Client: Which surface of this bacterial response regulator does the antibody Fv cover?

Target: MADFTGKSILLVDDDVDLLTGLVFQLKRLGFDTVTAETQRDGERLIDETTPDIAVFDLMLEHLDAGFTLCHRMKRKHPGTPVILLTGVTAETGLEFDTVTADERSWVKADAMLAKPIRFEQLQREIERLL

Starting Fv: VH: EVQLVESGGGLVQPGGSLRLSCAASGFTVKYSYIHWVRQAPGQGLEWVAYIHPYPYEISYADSVKGRFTISADTSKNTAYLQMNSLRAEDTAVYYCAREAPATGNTYGVGALAYWGQGTLVTVSS VL: DIQMTQSPSSLSASVGDRVTITCRASQSIGNILAWYQQKPGKAPKLLIYSASTLQSGVPSRFSGSRSGTDFTLTISSLQPEDFATYYCQQFDTNTFTVTFGQGTKVEIK

Co-folded model of the target and the binder:
């Protein structure tokens, strides 16, 4: 069983129920968890802390909020892996498609996982990146 | 292929103003870190400023802060350096440069992979 | 402010020699360091980024390494086309500012 005692993880997602569940599971793996529910708070935590890995929701306040957080993380802490969580855009499906390949190539995450996620999927990516 | 072409250099008196342009092709300025780096005659390299148009981020060297303004017109794929209150010590060849995009390597931040040919600015009475 | 002290300021060497250039940072900068080659009248050319990663198209005789705050550029077997001035460069993730070393002129005997 993986043990991440002494490691910290930053989570940014506006889904409080998801965050609560992830924090519970990640603490069982030994992580110190740091959370934010908004892009603004996520950016502040990126500036103020030194996480070992981060998980960002792609769509927070804005369509590209997760790309903005990934960009800031890589600028401030270039060695910190980032996992983006993507949602299915049920209403249109077009909102994510308007982000060009050029835009995605500049704010490349180390992994992307589609919601709804299973914790085992997230754990596997964390183990691969750390 | 990535190209950067500077223009707008010339002779200007102390206290004067000049605007440099960095026309880019082969990549999108909107999502790129574009830097200005200068080199006085016979001297080393001195970083001046950078811009990332989206998400917006700018930074300036202390030596130019308050006098120089970096900007971009993403519709023209061009970055600019507005230089005001020019001094003799601003005399240099001014290069624009682009950071390499992060592609699988974790620590390429700040590395200037693509450079223009430079444009000469001379500040003299 | 992070200062980069580059040494030596100049050197002369023969074709085939091993050449070593050092940059020291005034404080820890991790691996956020790049090396450039500049020939007279030309723009600088990126050689190494992230302290030790070779830029595409750069000959393998160039290598970079780090020990603490000391960074080293090595040319394993100097060639006539390596006559140039070499600069180190760092990016400060606390202030988002860039600093170059003062340069090292390499002259071929």
């Amino acid at each position: 069983m993986a043990d991440f005692t002494g490691k910290s993880i930053l989570l940014v997602d506006d889904d409080v129920d998801l965050l609560t569940g992830l924090v519970f599971q990640l603490k069982r793996l030994g992580f110190d968890t740091v959370t934010a529910e908004t892009q603004r708070d996520g950016e502040r935590l990126i500036d103020e802390t030194t996480p070992d890995i981060a998980v960002f929701d792609l769509m927070l306040e804005h369509l590209d909020a997760g790309f903005t957080l990934c960009h800031r993380m890589k600028r401030k802490h270039p060695g910190t892996p980032v996992i983006l969580l993507t949602g299915v855009t049920a209403e249109t499906g077009l909102e994510f498609d308007t982000v060009t390949a050029d835009e995605r190539s500049w704010v490349k995450a180390d992994a992307m996982l589609a919601k709804p996620i299973r914790f085992e999927q997230l754990q596997r990516e964390i183990e691969r990146l750390l | 292929e990535v190209q950067l072409v500077e223009s707008g250099g010339g002779l200007v008196q102390p206290g004067g103003s000049l605007r440099l342009s960095c026309a880019a092709s082969g990549f999108t300025v909107k999502y790129s870190y574009i830097h200005w780096v200068r080199q006085a005659p016979g001297q080393g390299l001195e970083w001046v400023a950078y811009i990332h148009p989206y998400p917006y981020e700018i930074s300036y060297a202390d030596s130019v802060k308050g006098r120089f303004t970096i900007s971009a017109d993403t519709s023209k794929n061009t970055a600019y350096l507005q230089m005001n209150s020019l001094r003799a010590e601003d005399t240099a060849v001014y290069y624009c440069a682009r950071e390499a995009p992060a592609t699988g390597n974790t620590y390429g931040v700040g590395a200037l992979a693509y450079w223009g040919q430079g444009t000469l600015v001379t500040v003299s009475s | 402010d992070i200062q980069m002290t580059q040494s030596p300021s100049s050197l002369s060497a023969s074709v085939g020699d091993r050449v070593t250039i050092t940059c020291r940072a005034s404080q820890s900068i991790g691996n956020i360091l790049a090396w450039y080659q500049q020939k007279p009248g030309k723009a600088p050319k990126l050689l190494i980024y992230s302290a030790s990663t070779l830029q595409s198209g750069v000959p393998s005789r160039f290598s970079g390494s780090r020990s603490g705050t000391d960074f080293t550029l090595t040319i394993s077997s100097l060639q006539p086309e390596d006559f140039a001035t070499y600069y180190c460069q760092q990016f400060d993730t606390n202030t988002f500012t860039v600093t170059f070393g003062q340069g090292t002129k390499v002259e071929i005997k």

Consultant: It covers a helical stretch bearing His71, Arg75 and Lys76, flanked by Asp64, Pro78 and Trp106. Binder residues are marked HC (heavy chain) or LC (light chain) and numbered sequentially along each chain; unmarked residues are the target's. All structures and outcomes here are computed, and none has been checked experimentally.

Client: The first trial is HC Tyr31Met + HC Val109Pro. In CDR-H1, HC Tyr31 touches and hydrogen-bonds to Glu103 and Trp106; in CDR-H3, HC Val109 meets Arg75 and Pro78. Does binding go down?

Consultant: No, predicted binding goes up, and this becomes the incumbent. The methionine touches Glu103 and Trp106 without hydrogen bonds, and the proline keeps Pro78. HC Tyr33 loses its bonds to His71 and Arg75, while HC Tyr107 gains one to Arg75 and HC Tyr54 a backbone bond to Trp106. The loops may settle better, though neither substitution can be credited alone.

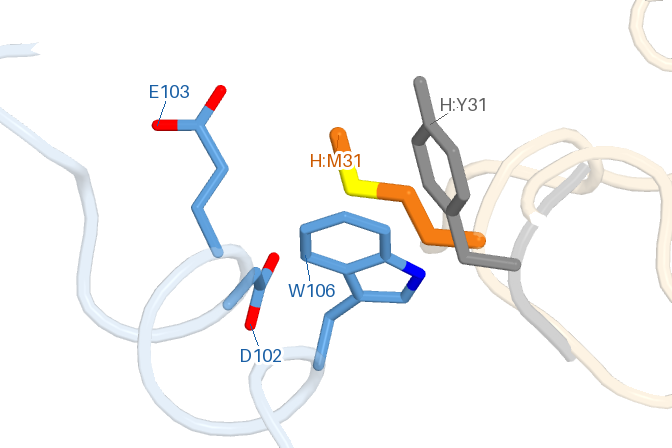
HC Tyr31Met beside Asp102, Glu103 and Trp106, with the old side chain gray, the new one orange and the target blue. Throughout, dashed lines are the polar contacts of just the one model drawn; a bond that most other predictions lack is treated as absent in the text.

Client: Take HC Pro55Leu + LC Phe91Trp. The CDR-H2 proline rests against Thr68, His71 and Trp106, and the CDR-L3 phenylalanine against Arg75. Is this a better binder than the incumbent?

Consultant: No, it is predicted to be far poorer, with no reliable placement on the target. Both side chains grow, so crowding is plausible.

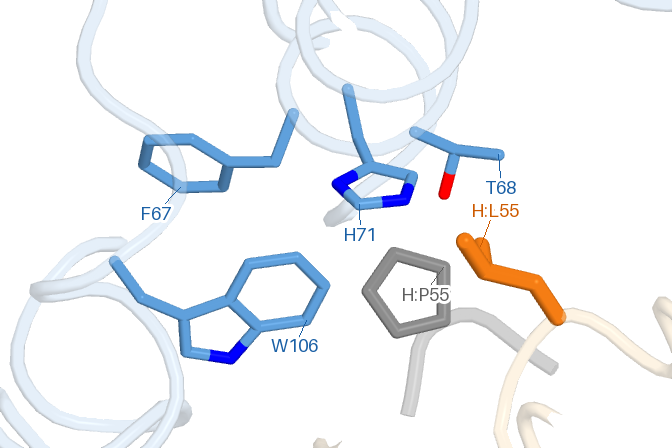
HC Pro55Leu with Phe67, Thr68, His71 and Trp106.

Client: In HC Glu57Asp + HC Pro101Met + HC Ala102Ser, the glutamate has a salt bridge to Arg75, the proline grazes Ser105, and the alanine has a backbone hydrogen bond to Ser105. Is affinity lost?

Consultant: No, it gains predicted affinity and takes over as incumbent. The salt bridge and backbone bond survive, and the methionine lies against Asp102 and Ser105. Its longer reach may help, but the substitutions are not separated.

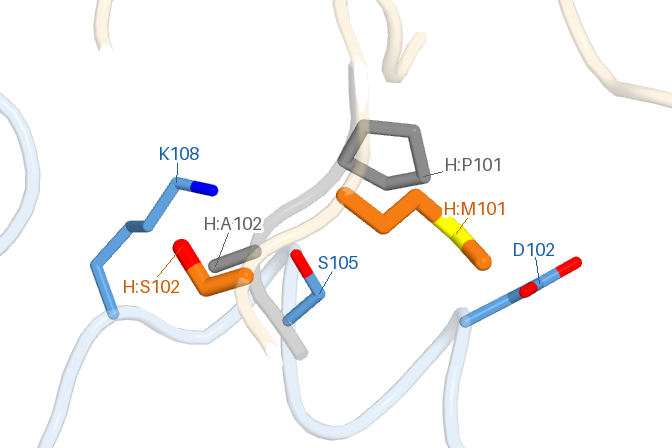
HC Pro101Met and HC Ala102Ser near Asp102, Ser105 and Lys108.

Client: What about HC Tyr33Glu + HC Pro55Ala? The tyrosine leans on Arg75, the proline on Thr68 and His71. Does binding fall?

Consultant: Yes, sharply, in the prediction. The glutamate forms salt bridges with Arg75 and Lys108 and hydrogen-bonds to His71, but the alanine misses Thr68 and HC Tyr54 loses its backbone bond to Trp106. Charge pairing apparently cannot rescue this combination, perhaps because alanine leaves a gap.

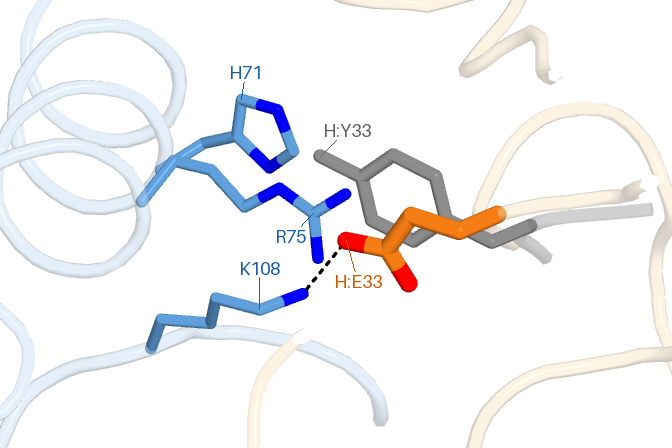
HC Tyr33Glu with His71, Arg75 and Lys108.

Client: In HC Met31Tyr + HC Pro109Tyr, the methionine touches Trp106 and the proline Pro78. Does this outbind the incumbent?

Consultant: No, it is modelled as much weaker. The restored HC Tyr31 still meets Trp106, but HC Tyr109 only brushes Lys74, Arg75 and Lys108. HC Tyr107 loses its Arg75 bond and Pro78 contact, suggesting that a bulky ring nearby unsettles CDR-H3.

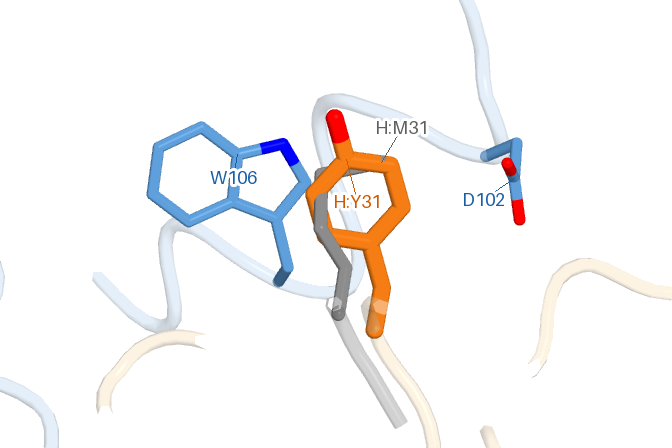
HC Met31Tyr beside Asp102 and Trp106.

Client: Consider HC Tyr54Arg + HC Ser102Asn + LC Phe91Gln. The tyrosine touches and hydrogen-bonds to Asp64 and Trp106, the serine has the Ser105 backbone bond, and the phenylalanine meets Arg75. Does the variant lose affinity?

Consultant: Yes, the predicted loss is large, and no dependable complex emerges. Arginine could in principle pair with Asp64, but giving up both aromatic rings may cost too much.

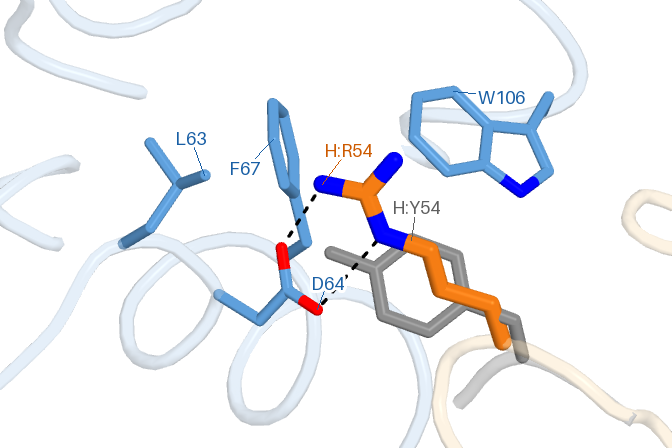
HC Tyr54Arg among Leu63, Asp64, Phe67 and Trp106.

Client: With HC Tyr33Gln + LC Ile32Tyr + LC Phe91Asp, both original aromatics contact Arg75, and the CDR-L1 isoleucine contacts Pro78. Does binding drop?

Consultant: Yes, computed binding drops steeply, and the binding position is uncertain. Arginine's flat guanidinium group often favors aromatic neighbors, so stripping them away may hurt despite the added acid.

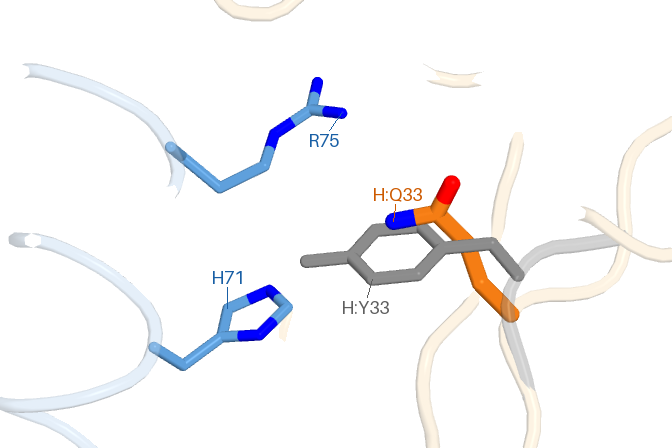
HC Tyr33Gln beside His71 and Arg75.

Client: Now HC Tyr33Asp + HC Pro55Val. Again the tyrosine lies against Arg75, the proline against Thr68 and His71. Is this the better binder?

Consultant: Yes, it is predicted to be better and becomes the incumbent. The aspartate forms salt bridges with Arg75 and Lys108, and the valine retains Thr68 and His71. HC Tyr50 reaches Arg75, HC His52 meets His71, and HC Tyr54 trades Trp106 for Phe67, while HC Asp57 loses its salt bridge. Glutamate at HC 33 makes the same bridges, so the difference probably lies in the shorter acid, valine's fuller fit than alanine, or both.

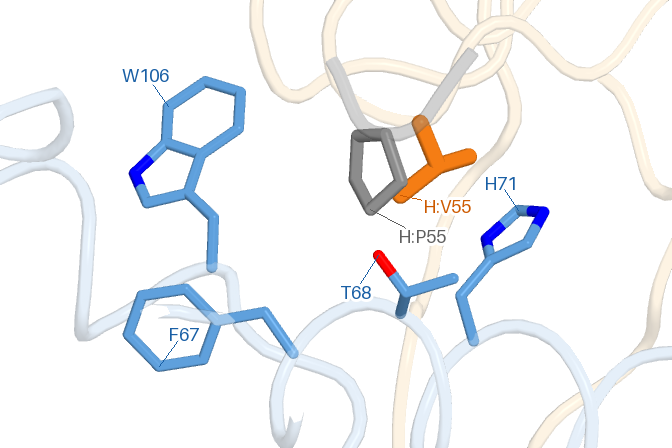
HC Pro55Val with Phe67, Thr68, His71 and Trp106.

Client: In HC His52Ser + HC Tyr56Asn + LC Ile32Thr, the histidine touches His71, the tyrosine has no lasting contact, and the isoleucine touches Pro78. Is affinity lost?

Consultant: Yes, a great deal is expected to be lost. The serine and HC Asp33 hydrogen-bond to His71, but HC Asp57 lets go of it. The asparagine finds no steady partner, the threonine only skims Pro78, and HC Tyr107 leaves Pro78. The new bonds seem a poor exchange for close packing.

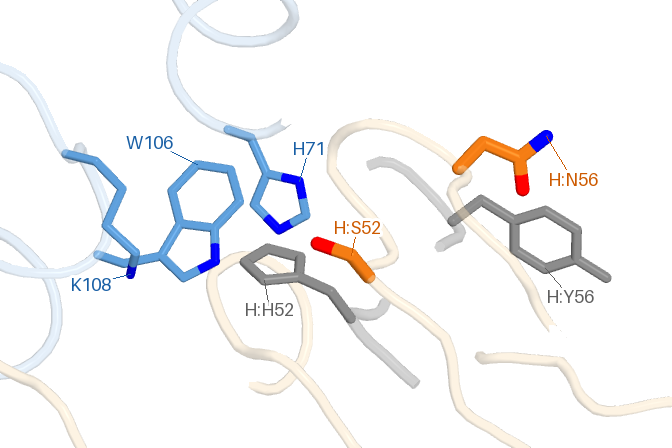
HC His52Ser and HC Tyr56Asn with His71, Trp106 and Lys108.

Client: And HC Thr28Ser + HC His52Ser? The threonine has no steady contact here, and the histidine sits against His71. Does binding go down?

Consultant: Yes, far down in the prediction. HC Ser52 bonds to His71 and HC Asp57 again releases it. HC Ser28 makes no lasting contact, so suspicion falls on removing the histidine ring.

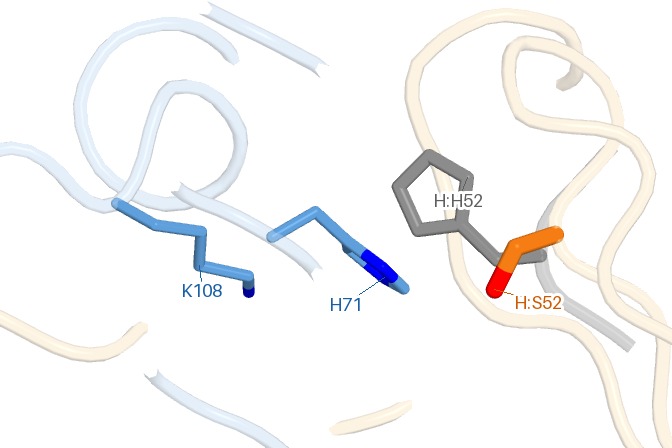
HC His52Ser near His71 and Lys108.

Client: HC His52Ser + LC Ile32Thr replaces residues touching His71 and Pro78 respectively. Does it improve on the incumbent?

Consultant: No, it is a far poorer binder as modelled. The serine bonds to His71, but HC Asp57 loses His71, HC Tyr107 loses Pro78, and the threonine hardly reaches Pro78. Both smaller side chains probably loosen the fit, and the setback does not require HC Tyr56Asn.

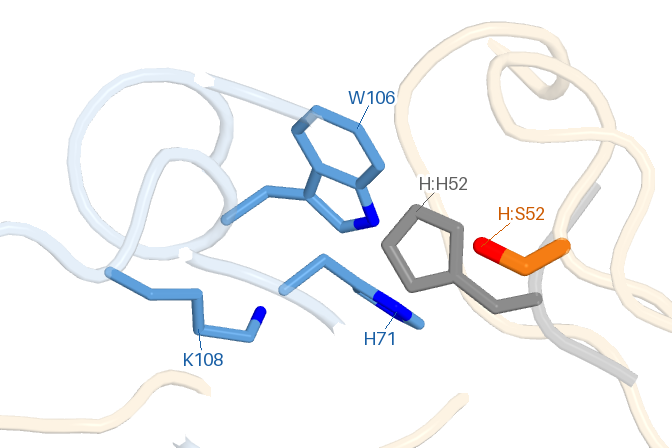
HC His52Ser with His71, Trp106 and Lys108.

Client: In HC Asp57Ser + HC Glu99Leu, the aspartate touches and hydrogen-bonds to His71, and the CDR-H3 glutamate has a salt bridge to Arg75. Does affinity suffer?

Consultant: Yes, predicted affinity falls heavily, without a trustworthy binding arrangement. Removing these acids likely leaves the basic patch poorly matched, though their separate shares are unknown.

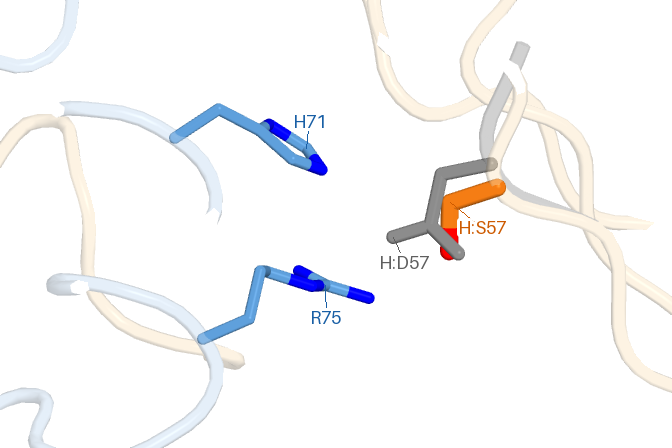
HC Asp57Ser near His71 and Arg75, with the variant laid onto the earlier design's pose.

Client: With HC Ser32Ala + HC His52Ser, the serine has no stable target contact and the histidine meets His71. Does binding decline?

Consultant: Yes, computed binding declines greatly. The alanine has no steady contact either. HC Ser52 bonds to His71, while HC Asp57 loses its bond there and HC Tyr107 leaves Pro78. HC His52Ser never appears alone, but its poor showing with varied partners suggests the ring matters.

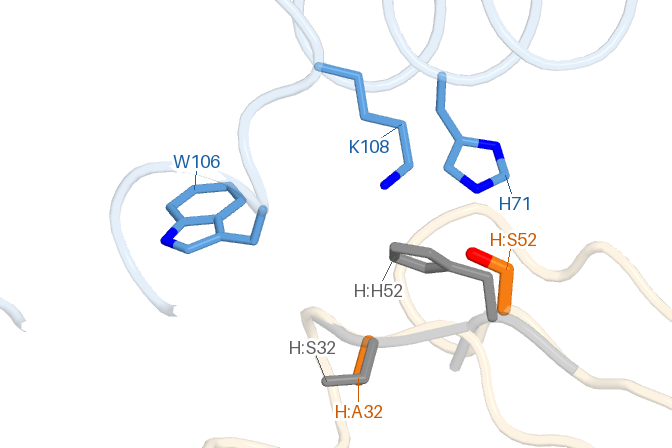
HC His52Ser and HC Ser32Ala with His71, Trp106 and Lys108.

Client: Consider HC Tyr54Trp + HC Ser102Glu + LC Phe91Ser. The tyrosine bonds to Asp64 and touches Phe67, the serine now lacks a steady contact, and the phenylalanine lies against Arg75. Is this a better binder?

Consultant: No, it is predicted to be much worse and cannot be placed with confidence. Losing the tyrosine hydroxyl or the ring beside Arg75 could be responsible, but there are no contacts to decide it.

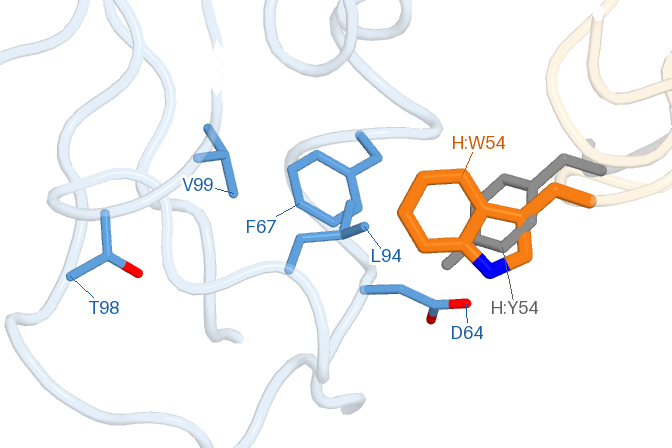
HC Tyr54Trp with Asp64, Phe67, Leu94, Thr98 and Val99.

Client: Which design is best overall, and what does this target want?

Consultant: The best carries HC Tyr31Met + HC Tyr33Asp + HC Pro55Val + HC Glu57Asp + HC Pro101Met + HC Ala102Ser + HC Val109Pro. Its modelled interface is confident, and it is predicted to bind far better than the start.

Best design: VH: EVQLVESGGGLVQPGGSLRLSCAASGFTVKMSDIHWVRQAPGQGLEWVAYIHPYVYDISYADSVKGRFTISADTSKNTAYLQMNSLRAEDTAVYYCAREAMSTGNTYGPGALAYWGQGTLVTVSS VL: DIQMTQSPSSLSASVGDRVTITCRASQSIGNILAWYQQKPGKAPKLLIYSASTLQSGVPSRFSGSRSGTDFTLTISSLQPEDFATYYCQQFDTNTFTVTFGQGTKVEIK

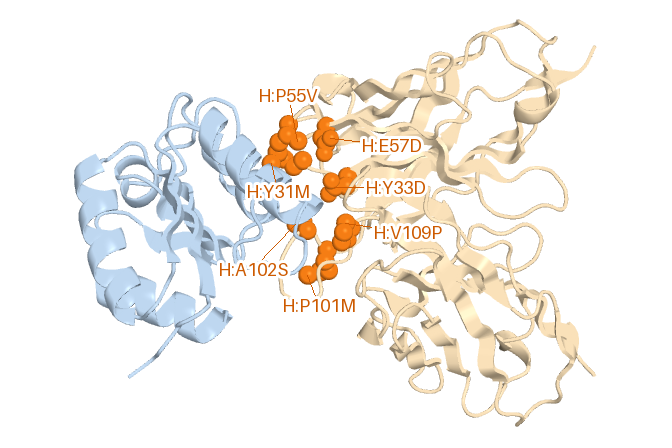
The whole final complex, with the target pale blue, the binder pale orange and side chains differing from the start as orange spheres.

Consultant: The predictions favor surrounding Arg75 with both acids and aromatics: HC Asp33, which also pairs with Lys108, and HC Glu99, alongside HC Tyr50, HC Tyr107, LC Phe91 and LC Phe96. Around His71 they favor the ring of HC His52, a hydrogen bond from HC Asp57 and a compact hydrophobic HC Val55. At the edges, HC Tyr54 engages Asp64 and Phe67, HC Met31 meets Trp106, and nonpolar HC Pro109 and LC Ile32 cover Pro78.

They disfavor combinations that shrink HC His52, replace LC Phe91 or HC Tyr54, remove the acids at HC 57 and HC 99, or put a large ring at HC 109. All of this rests on grouped substitutions, so each single position's role remains an inference.